A binder for this site on thioredoxin from a Dependentiae bacterium faced a problem of mixed chemistry. Helices and strands brought leucine and phenylalanine side chains together beside a histidine, a lysine and a glutamate. Covering nonpolar surface is generally favorable, but stripping water from polar groups is costly unless they find new partners.

The target sequence was: MVQDITNNTFKKEVLESTKPVIIDAYASWCGPCQHMSPIFEEVANALGDSCTFFKLNVDEERELAAHLSIASIPTFLFFKNGVLASTESGYLSKADFEGKVTKLVKS

The starting binder was a nanobody with this sequence: QVQLQESGGGLVQPGGSLRLSCAASGSPVYKYDLGWYRQDPGKGRELVALINVVGKTDYAGSVKGRFTISRDNAKNTVYLEMSSLKPEDTAVYYCNAEDVFTGREPEHFWGQGTQVTVSS

This is the structural model for those sequences.
Amino acid sequence: MVQDITNNTFKKEVLESTKPVIIDAYASWCGPCQHMSPIFEEVANALGDSCTFFKLNVDEERELAAHLSIASIPTFLFFKNGVLASTESGYLSKADFEGKVTKLVKS
Amino acid sequence: QVQLQESGGGLVQPGGSLRLSCAASGSPVYKYDLGWYRQDPGKGRELVALINVVGKTDYAGSVKGRFTISRDNAKNTVYLEMSSLKPEDTAVYYCNAEDVFTGREPEHFWGQGTQVTVSS
């Protein structure tokens, strides 16, 4: 089960990470987020050795979500060496999502 | 603790350009929200430009379109590119690093400031 990131853990787990980090920003009421969640979990299980995966509940972490400029959900934030490399908004197929994760890891 | 040192200030004519630099040591700049502030004598510090940990920028209305904040993580340096300078931009400019993810109150780190004077 992919863990949630919070304002209190963001610095250590994301900004100070030596692995790439992928964050799925979501809310419990969001239908597309619900459909994306099993894809995110499946890819996290398959690629968790190469990078770290977190979820961000935008309702529970409103200040963090605003700070990260999350304007829509789902949004995926791709960090490498503590620096945001890219974002993707909206539902992604498993193939598209895996491709973006693989590109982040190889970059 | 991050330590900040500004440079690049000076005297410039109206309409001119300057580039301010803020060299950081002790900690990488990418861990912080970074900003430039300015202060006239007898007034409080005014926000000029911000760049946050995800690269989002924000500007005071009085400088929007004329100033650009940027960071260079490899050089551990924050910049303020200033163009179309006006006499009202005359101030001491301060670099700021804000650690917003402490688990407590945000912590601010300041440089010593660099003077910018825009005068005909």
């Amino acid at each position: 089960m992919v863990q949630d990131i919070t304002n209190n853990t963001f610095k250590k787990e994301v900004l100070e990470s030596t692995k790439p980090v992928i964050i799925d920003a979501y809310a419990s009421w969001c239908g597309p987020c619900q459909h994306m969640s099993p894809i995110f979990e499946e890819v996290a299980n398959a690629l968790g050795d190469s990078c770290t995966f977190f979820k961000l509940n935008v309702d529970e972490e409103r200040e963090l979500a605003a700070h990260l400029s999350i304007a829509s959900i789902p949004t995926f934030l791709f960090f490498k060496n503590g620096v945001l490399a890219s974002t993707e908004s909206g539902y992604l197929s498993k193939a598209d999502f895996e491709g973006k994760v693989t590109k982040l890891v190889k970059s | 603790q991050v330590q900040l040192q500004e440079s690049g200030g000076g005297l410039v004519q109206p309409g001119g350009s300057l580039r301010l630099s803020c060299a950081a040591s002790g900690s990488p700049v990418y861990k912080y929200d970074l900003g430039w502030y300015r202060q006239d004598p007898g007034k409080g510090r005014e926000l000029v430009a911000l760049i946050n940990v995800v690269g989002k920028t924000d500007y005071a209305g009085s400088v929007k379109g004329r100033f650009t904040i940027s960071r260079d993580n490899a050089k551990n340096t924050v910049y303020l590119e200033m163009s179309s300078l006006k006499p009202e931009d005359t101030a001491v400019y301060y670099c700021n690093a804000e650690d917003v993810f402490t688990g407590r109150e945000p912590e601010h780190f300041w440089g010593q400031g660099t003077q910018v004077t825009v005068s005909s």

All structures and binding effects described here were computed, and none was measured. Residues are numbered sequentially along each chain, without an antibody numbering scheme. Each design was made from the template, meaning the best design up to that point.

The first design changed binder tyrosine 30 to leucine and valine 54 to tryptophan, and was predicted to bind far worse than the starting template. Tyr30, in the CDR1 loop, had rested against target Gly82 and Val83, while Val54, in CDR2, had met target Leu68, Phe79 and Leu84. The variant could not be placed reliably on the target. Tryptophan may have been too bulky for a space that held valine, but the effects of the two mutations could not be separated.

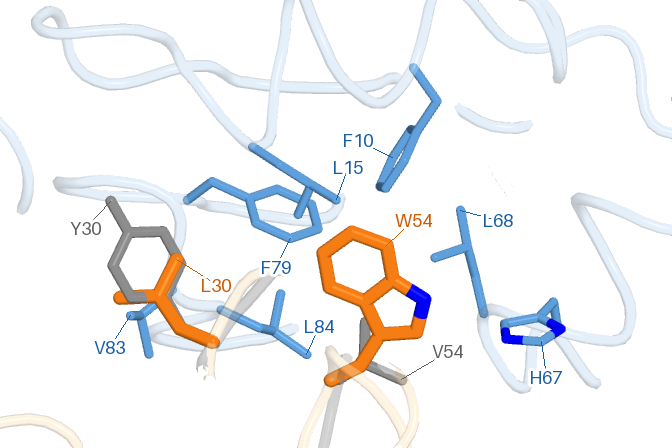
Tyrosine 30 to leucine and valine 54 to tryptophan are overlaid on the template's pose, with old side chains gray, new ones orange and target residues, including Leu68, Phe79 and Val83, blue. These views use one predicted model apiece and draw its polar contacts as dashes; the discussion ignores those that don't recur across predictions.

Design 2, aspartate 33 to glutamate with aspartate 99 to tyrosine, gave a large predicted loss. Asp33 in CDR1 had hydrogen-bonded to target His67, and Asp99 in CDR3 had formed a salt bridge with target Lys11. No dependable pose emerged. Tyrosine could not supply the bridge's negative charge, and the longer glutamate may have overshot the histidine.

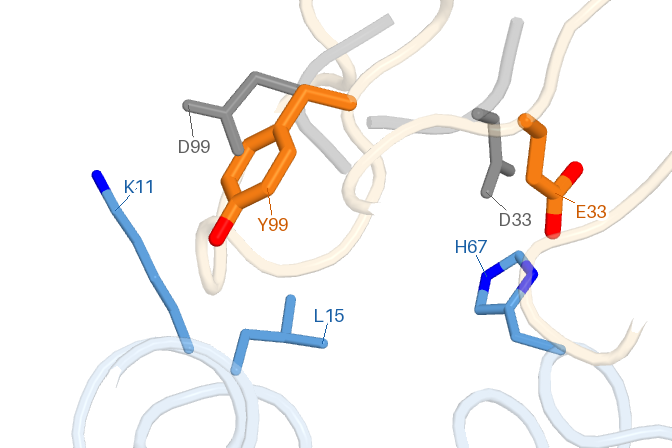
Aspartate 33 to glutamate and aspartate 99 to tyrosine are shown with target Lys11, Leu15 and His67.

With tyrosine 30 to glutamate and lysine 56 to arginine, design 3 was predicted to bind much worse. Lys56 in CDR2 had lain against target Ser69, and arginine preserved its charge. The more drastic change put a carboxylate where a ring had covered target Gly82 and Val83. That seemed the likelier cause, although the modelled complex was too uncertain to show it.

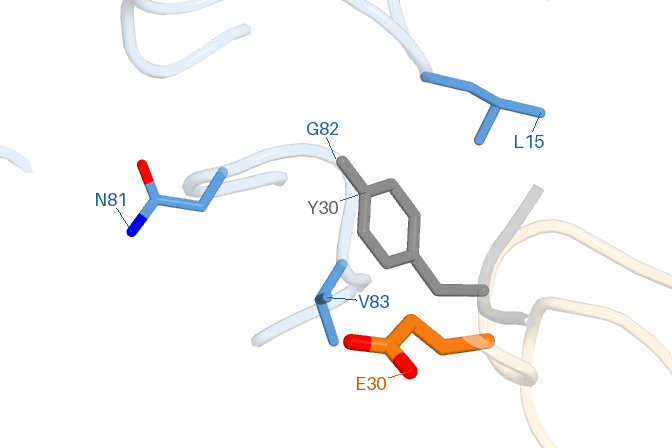
Tyrosine 30 to glutamate is shown with target Leu15, Asn81, Gly82 and Val83.

Design 4 combined aspartate 99 to serine with phenylalanine 101 to leucine, and the predicted loss was large. Phe101 in CDR3 had reached across target Phe10, Lys11, Leu15, Leu64 and His67. Leucine offered less surface for that job, and serine gave up the charge that paired with Lys11. Either could have explained why the variant found no convincing placement.

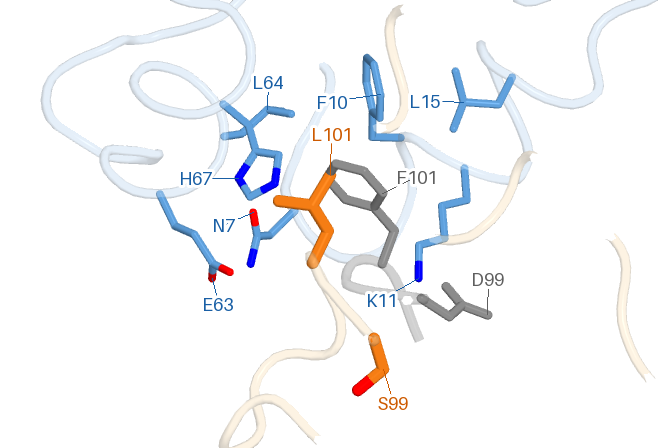
Aspartate 99 to serine and phenylalanine 101 to leucine appear with target residues including Phe10, Lys11, Leu64 and His67.

Design 5 changed valine 54 to threonine and lysine 56 to arginine, and was predicted to bind far worse. Threonine is close to valine in shape, but it would have brought a hydroxyl toward the nonpolar target residues Leu68, Phe79 and Leu84. Without a trustworthy pose this remained an inference, and arginine may have contributed. The starting nanobody was still the template.

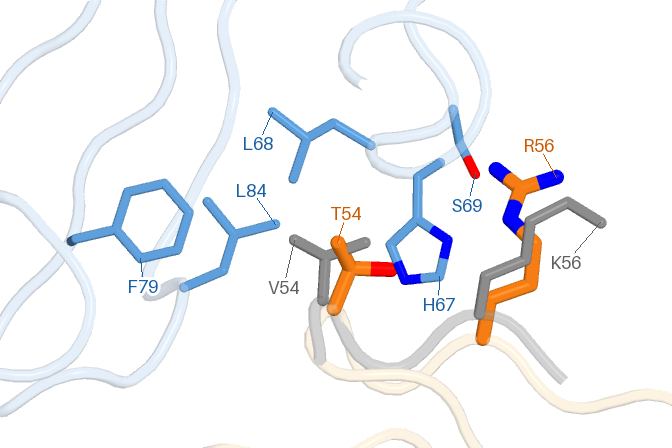
Valine 54 to threonine and lysine 56 to arginine are shown with target His67, Leu68, Ser69, Phe79 and Leu84.

Design 6, valine 29 to isoleucine with valine 53 to isoleucine, produced a large predicted gain. Position 29 in CDR1 had no persistent target contact before or after. In CDR2, Val53 had only grazed target His67 and Leu68, whereas Ile53 packed against target Phe10. Binder Tyr30 also gained a hydrogen bond to the backbone of target Leu15, while Val54 lost contact with target Phe79. The extra carbon at 53 plausibly filled a nonpolar gap, though Ile29 may have helped by shaping its loop. Both mutations entered the template.

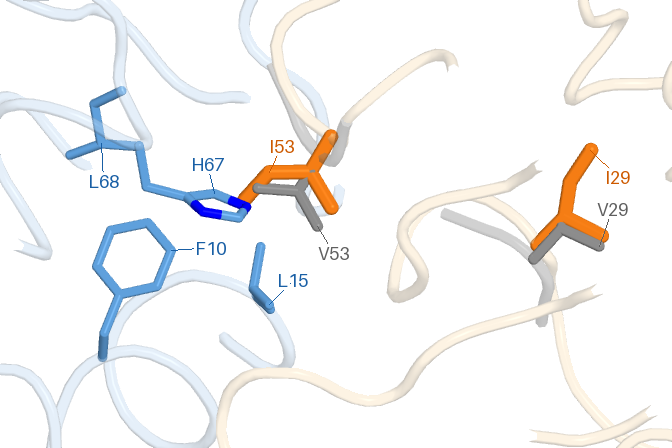
Valine 29 to isoleucine and valine 53 to isoleucine are shown with target Phe10, Leu15, His67 and Leu68.

Design 7 changed tyrosine 30 to phenylalanine and isoleucine 53 to valine, and was predicted to bind far worse than the new template. It removed both the hydroxyl able to donate a hydrogen bond to target Leu15 and the extra reach toward target Phe10. Its pose was unresolved, but the result suggested that Ile29 could not sustain the earlier gain without those features.

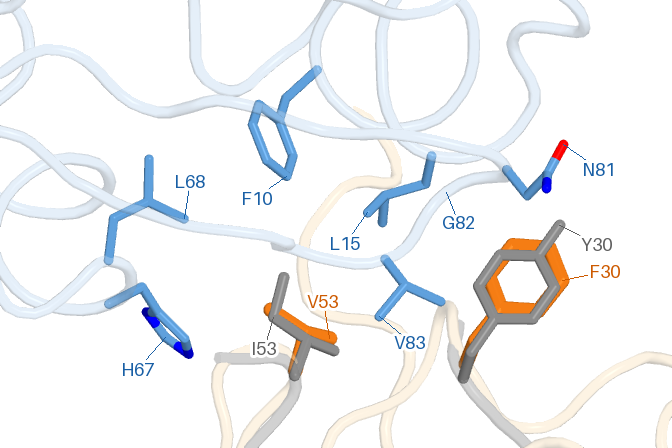
Tyrosine 30 to phenylalanine and isoleucine 53 to valine appear with target residues including Phe10, Leu15, Gly82 and Val83.

Design 8 paired tyrosine 30 to histidine with lysine 56 to arginine, and was predicted to bind better. Histidine, like tyrosine, offers a flat ring with a hydrogen-bond donor, and His30 kept both the bond to the target's Leu15 backbone and the packing against Gly82 and Val83. Lys56 had by now only brushed target Ser69, and Arg56 did the same. These unchanged contacts did not explain the gain. Both mutations were carried forward into the template.

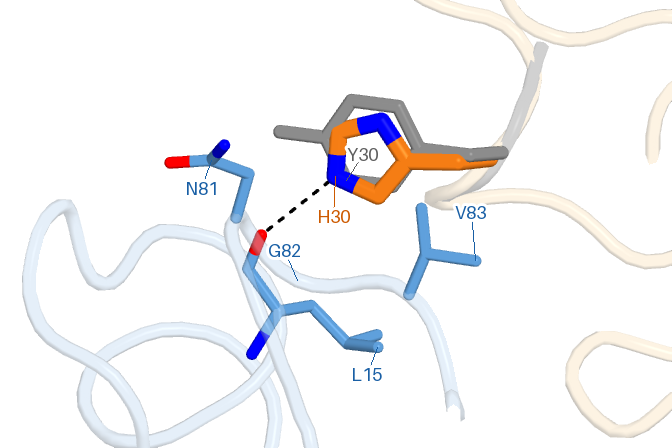
Tyrosine 30 to histidine is shown with target Leu15, Asn81, Gly82 and Val83.

In design 9, isoleucine 53 to tryptophan and glycine 103 to alanine brought a large predicted loss. In the template, Ile53 sat against target Phe10 and Leu15, while Gly103 in CDR3 scarcely reached target Asn8. No reliable complex was obtained. The indole may have overfilled the space at 53, or alanine may have restricted a loop shape that glycine allowed.

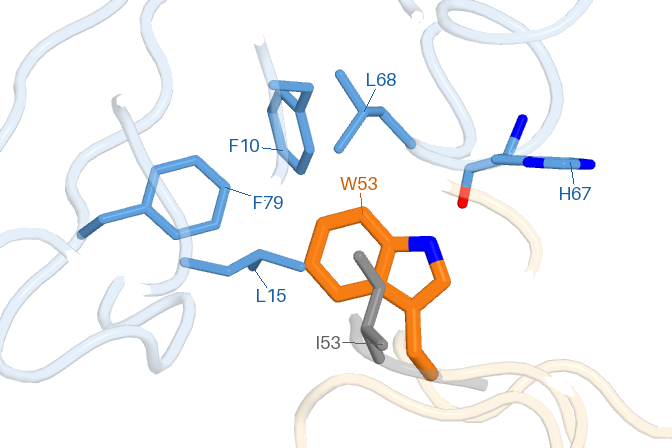
Isoleucine 53 to tryptophan is shown with target Phe10, Leu15, His67, Leu68 and Phe79.

Design 10 changed asparagine 52 to leucine and valine 54 to threonine, and was predicted to bind worse. Asn52 in CDR2 had hydrogen-bonded to the backbone of target His67, but leucine, with no polar side-chain group, made only glancing contact there. Thr54 still packed against target Leu68 and Leu84, while binder Phe101 lost contact with target Asn7. The missing hydrogen bond was the most visible explanation, although burying threonine's hydroxyl could also have carried a cost.

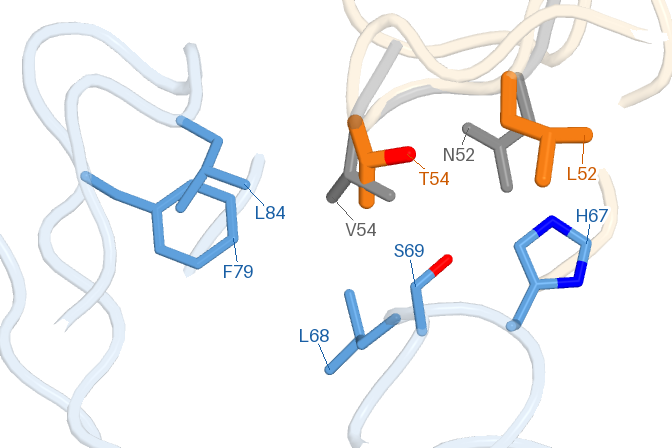
Asparagine 52 to leucine and valine 54 to threonine appear with target residues including His67, Leu68 and Leu84.

Arginine 56 to tyrosine and glycine 103 to tyrosine gave design 11 a predicted loss. Tyr56 only skimmed target Ser69, as arginine had, and Tyr103 made no lasting contact where glycine had brushed target Asn8. Neither ring gained any real packing, but these marginal contacts left the loss itself unexplained.

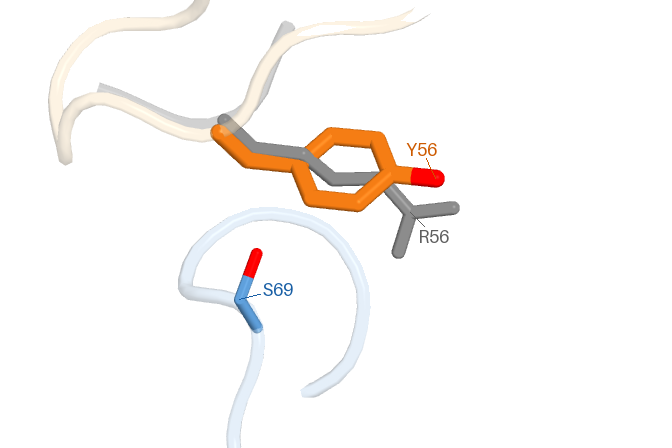
Arginine 56 to tyrosine is shown with target Ser69.

Design 12, asparagine 52 to tyrosine with aspartate 99 to glutamate, was predicted to bind far worse. Tyr52 leaned on target His67 without making the backbone hydrogen bond. Glu99 kept the salt bridge to target Lys11 and packed against it, but the neighboring CDR3 contacts shifted. Binder Phe101 gained a backbone-to-backbone hydrogen bond with that lysine, and binder Thr102 also met it, while Val100 lost target His67 and Phe101 lost target Leu15. The new contacts apparently did not make up for the old ones.

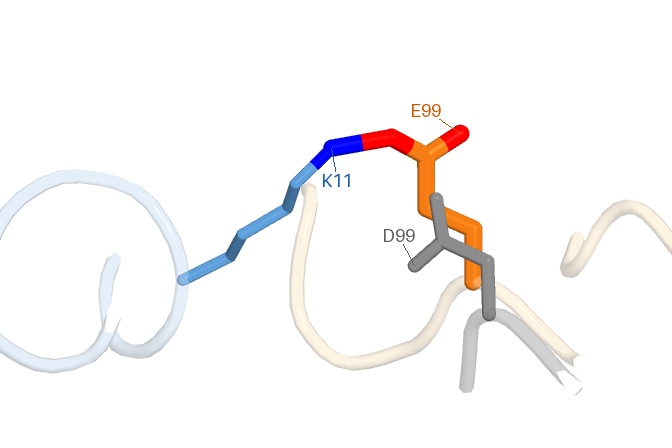
Aspartate 99 to glutamate is shown with target Lys11.

Design 13 changed asparagine 52 to tyrosine and phenylalanine 101 to arginine, for a large predicted loss. The template's Phe101 touched target Asn7, Phe10, Lys11, Leu15, Leu64 and His67. Arginine would have put a positive charge among nonpolar side chains and beside a lysine. The variant's placement was uncertain, however, and losing the Asn52 amide could also have mattered.

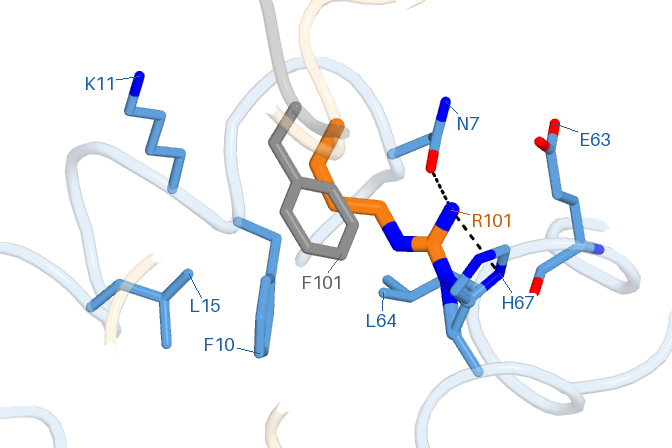
Phenylalanine 101 to arginine appears with target residues including Phe10, Lys11, Leu15 and Leu64.

With histidine 30 to serine and isoleucine 53 to valine, design 14 was predicted to bind much worse. Ser30 lost the backbone hydrogen bond and the ring's packing, retaining only faint contact with target Leu15 and Gly82. Val53 still met target Leu15 but no longer reached Phe10, and binder Phe101 lost target Asn7. Both replacements appeared too short for their roles.

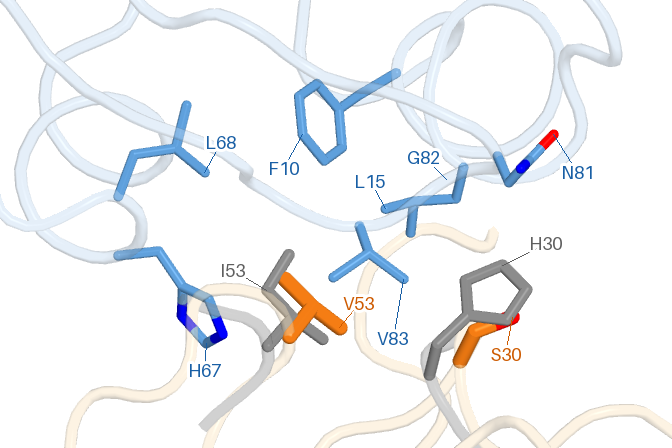
Histidine 30 to serine and isoleucine 53 to valine appear with target residues including Phe10, Leu15, Gly82 and Val83.

Design 15 combined isoleucine 53 to tyrosine with aspartate 99 to tryptophan, and the predicted loss was large. No credible pose was found. Tyrosine may have crowded target Phe10 and Leu15 where isoleucine had fitted, and tryptophan could not preserve the salt bridge to target Lys11.

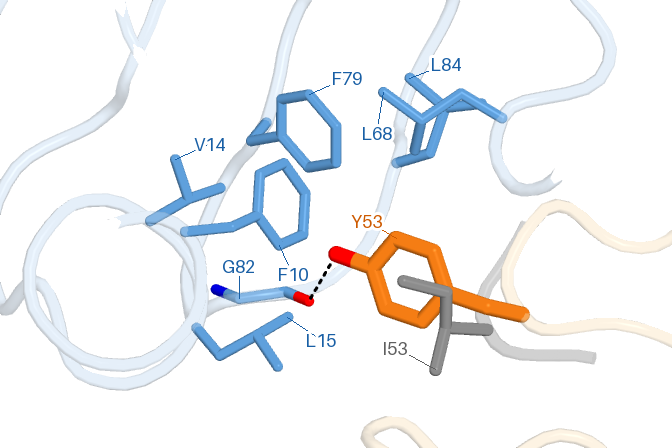
Isoleucine 53 to tyrosine appears with target residues including Phe10, Leu15, Leu68 and Phe79.

Design 16 changed aspartate 33 to serine and arginine 56 to threonine, and predicted binding was about the same. Ser33 lost the hydrogen bond to target His67, while Thr56 formed one to target Ser69, which arginine had hardly touched. Binder Asn52 also bonded to Ser69, and binder Lys31 and Ile53 gained packing against target Leu15 and Leu68, respectively. These additions may have offset the lost bond. The template was left unchanged.

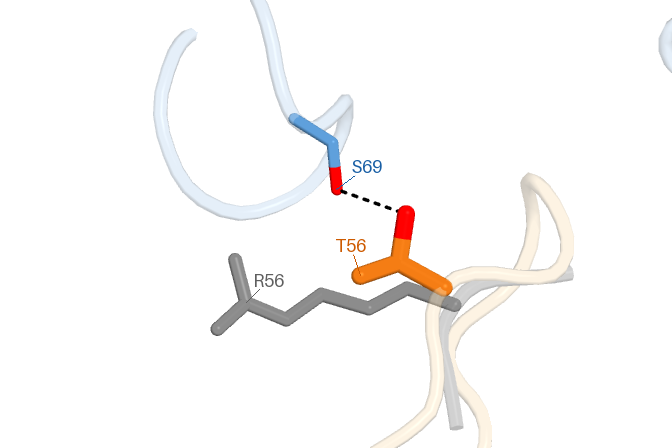
Arginine 56 to threonine is shown with target Ser69.

Design 17, isoleucine 53 to leucine with phenylalanine 101 to leucine, was predicted to bind far worse. Leu53 kept target Leu15 but exchanged Phe10 for His67. Leu101 kept target Phe10, Leu64 and His67 while losing Asn7, Lys11 and Leu15. Both positions remained hydrophobic, which suggested that shape and reach mattered at one or both.

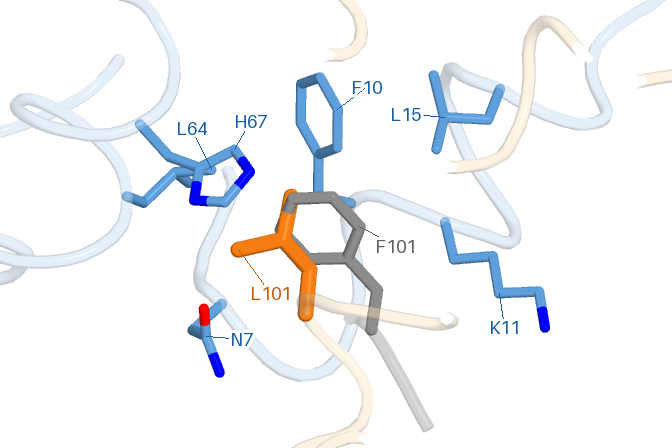
Phenylalanine 101 to leucine is shown with target Asn7, Phe10, Lys11, Leu15, Leu64 and His67.

The best design overall was design 8, which differed from the start by Ile29, His30, Ile53 and Arg56. It was predicted to bind far better than the starting nanobody, with a confidently modelled interface.

Its sequence was: QVQLQESGGGLVQPGGSLRLSCAASGSPIHKYDLGWYRQDPGKGRELVALINIVGRTDYAGSVKGRFTISRDNAKNTVYLEMSSLKPEDTAVYYCNAEDVFTGREPEHFWGQGTQVTVSS

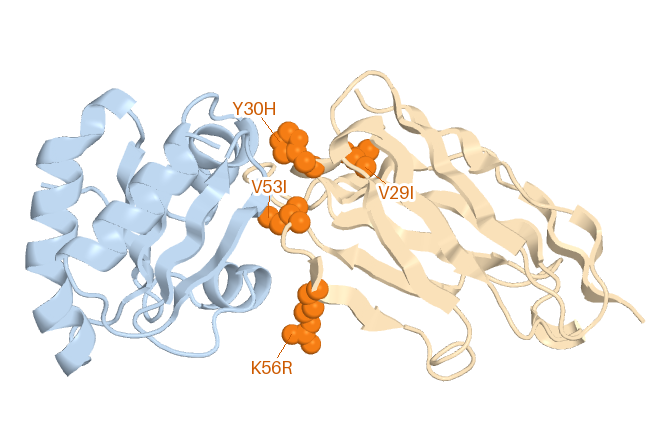
The final complex is shown with the target pale blue, the binder pale orange and the side chains that differ from the start as orange spheres.

Because mutations came in pairs, the preferences of single positions remained inferences. The predictions favored a closely fitted nonpolar center on the binder: a broad aromatic ring at 101 spanning target Phe10, Leu15, Leu64 and His67, isoleucine at 53 against Phe10 and Leu15, and a small hydrophobic side chain at 54 against Leu68 and Leu84. Binder Val100 added packing against target His67.

Around that center, the predictions favored a hydrogen-bonding ring at binder position 30 for the target's Leu15 backbone, asparagine at 52 for its His67 backbone, and aspartate at 99 for its Lys11. The salt bridge from binder Lys31 to target Glu16 persisted but was never tested, and positions 33 and 56 tolerated a joint change to small polar residues. The predictions argued against designs with bulky aromatics at 53 or 54, a smaller or charged residue at 101, or side chains that gave up the polar partnerships at 30, 52 and 99.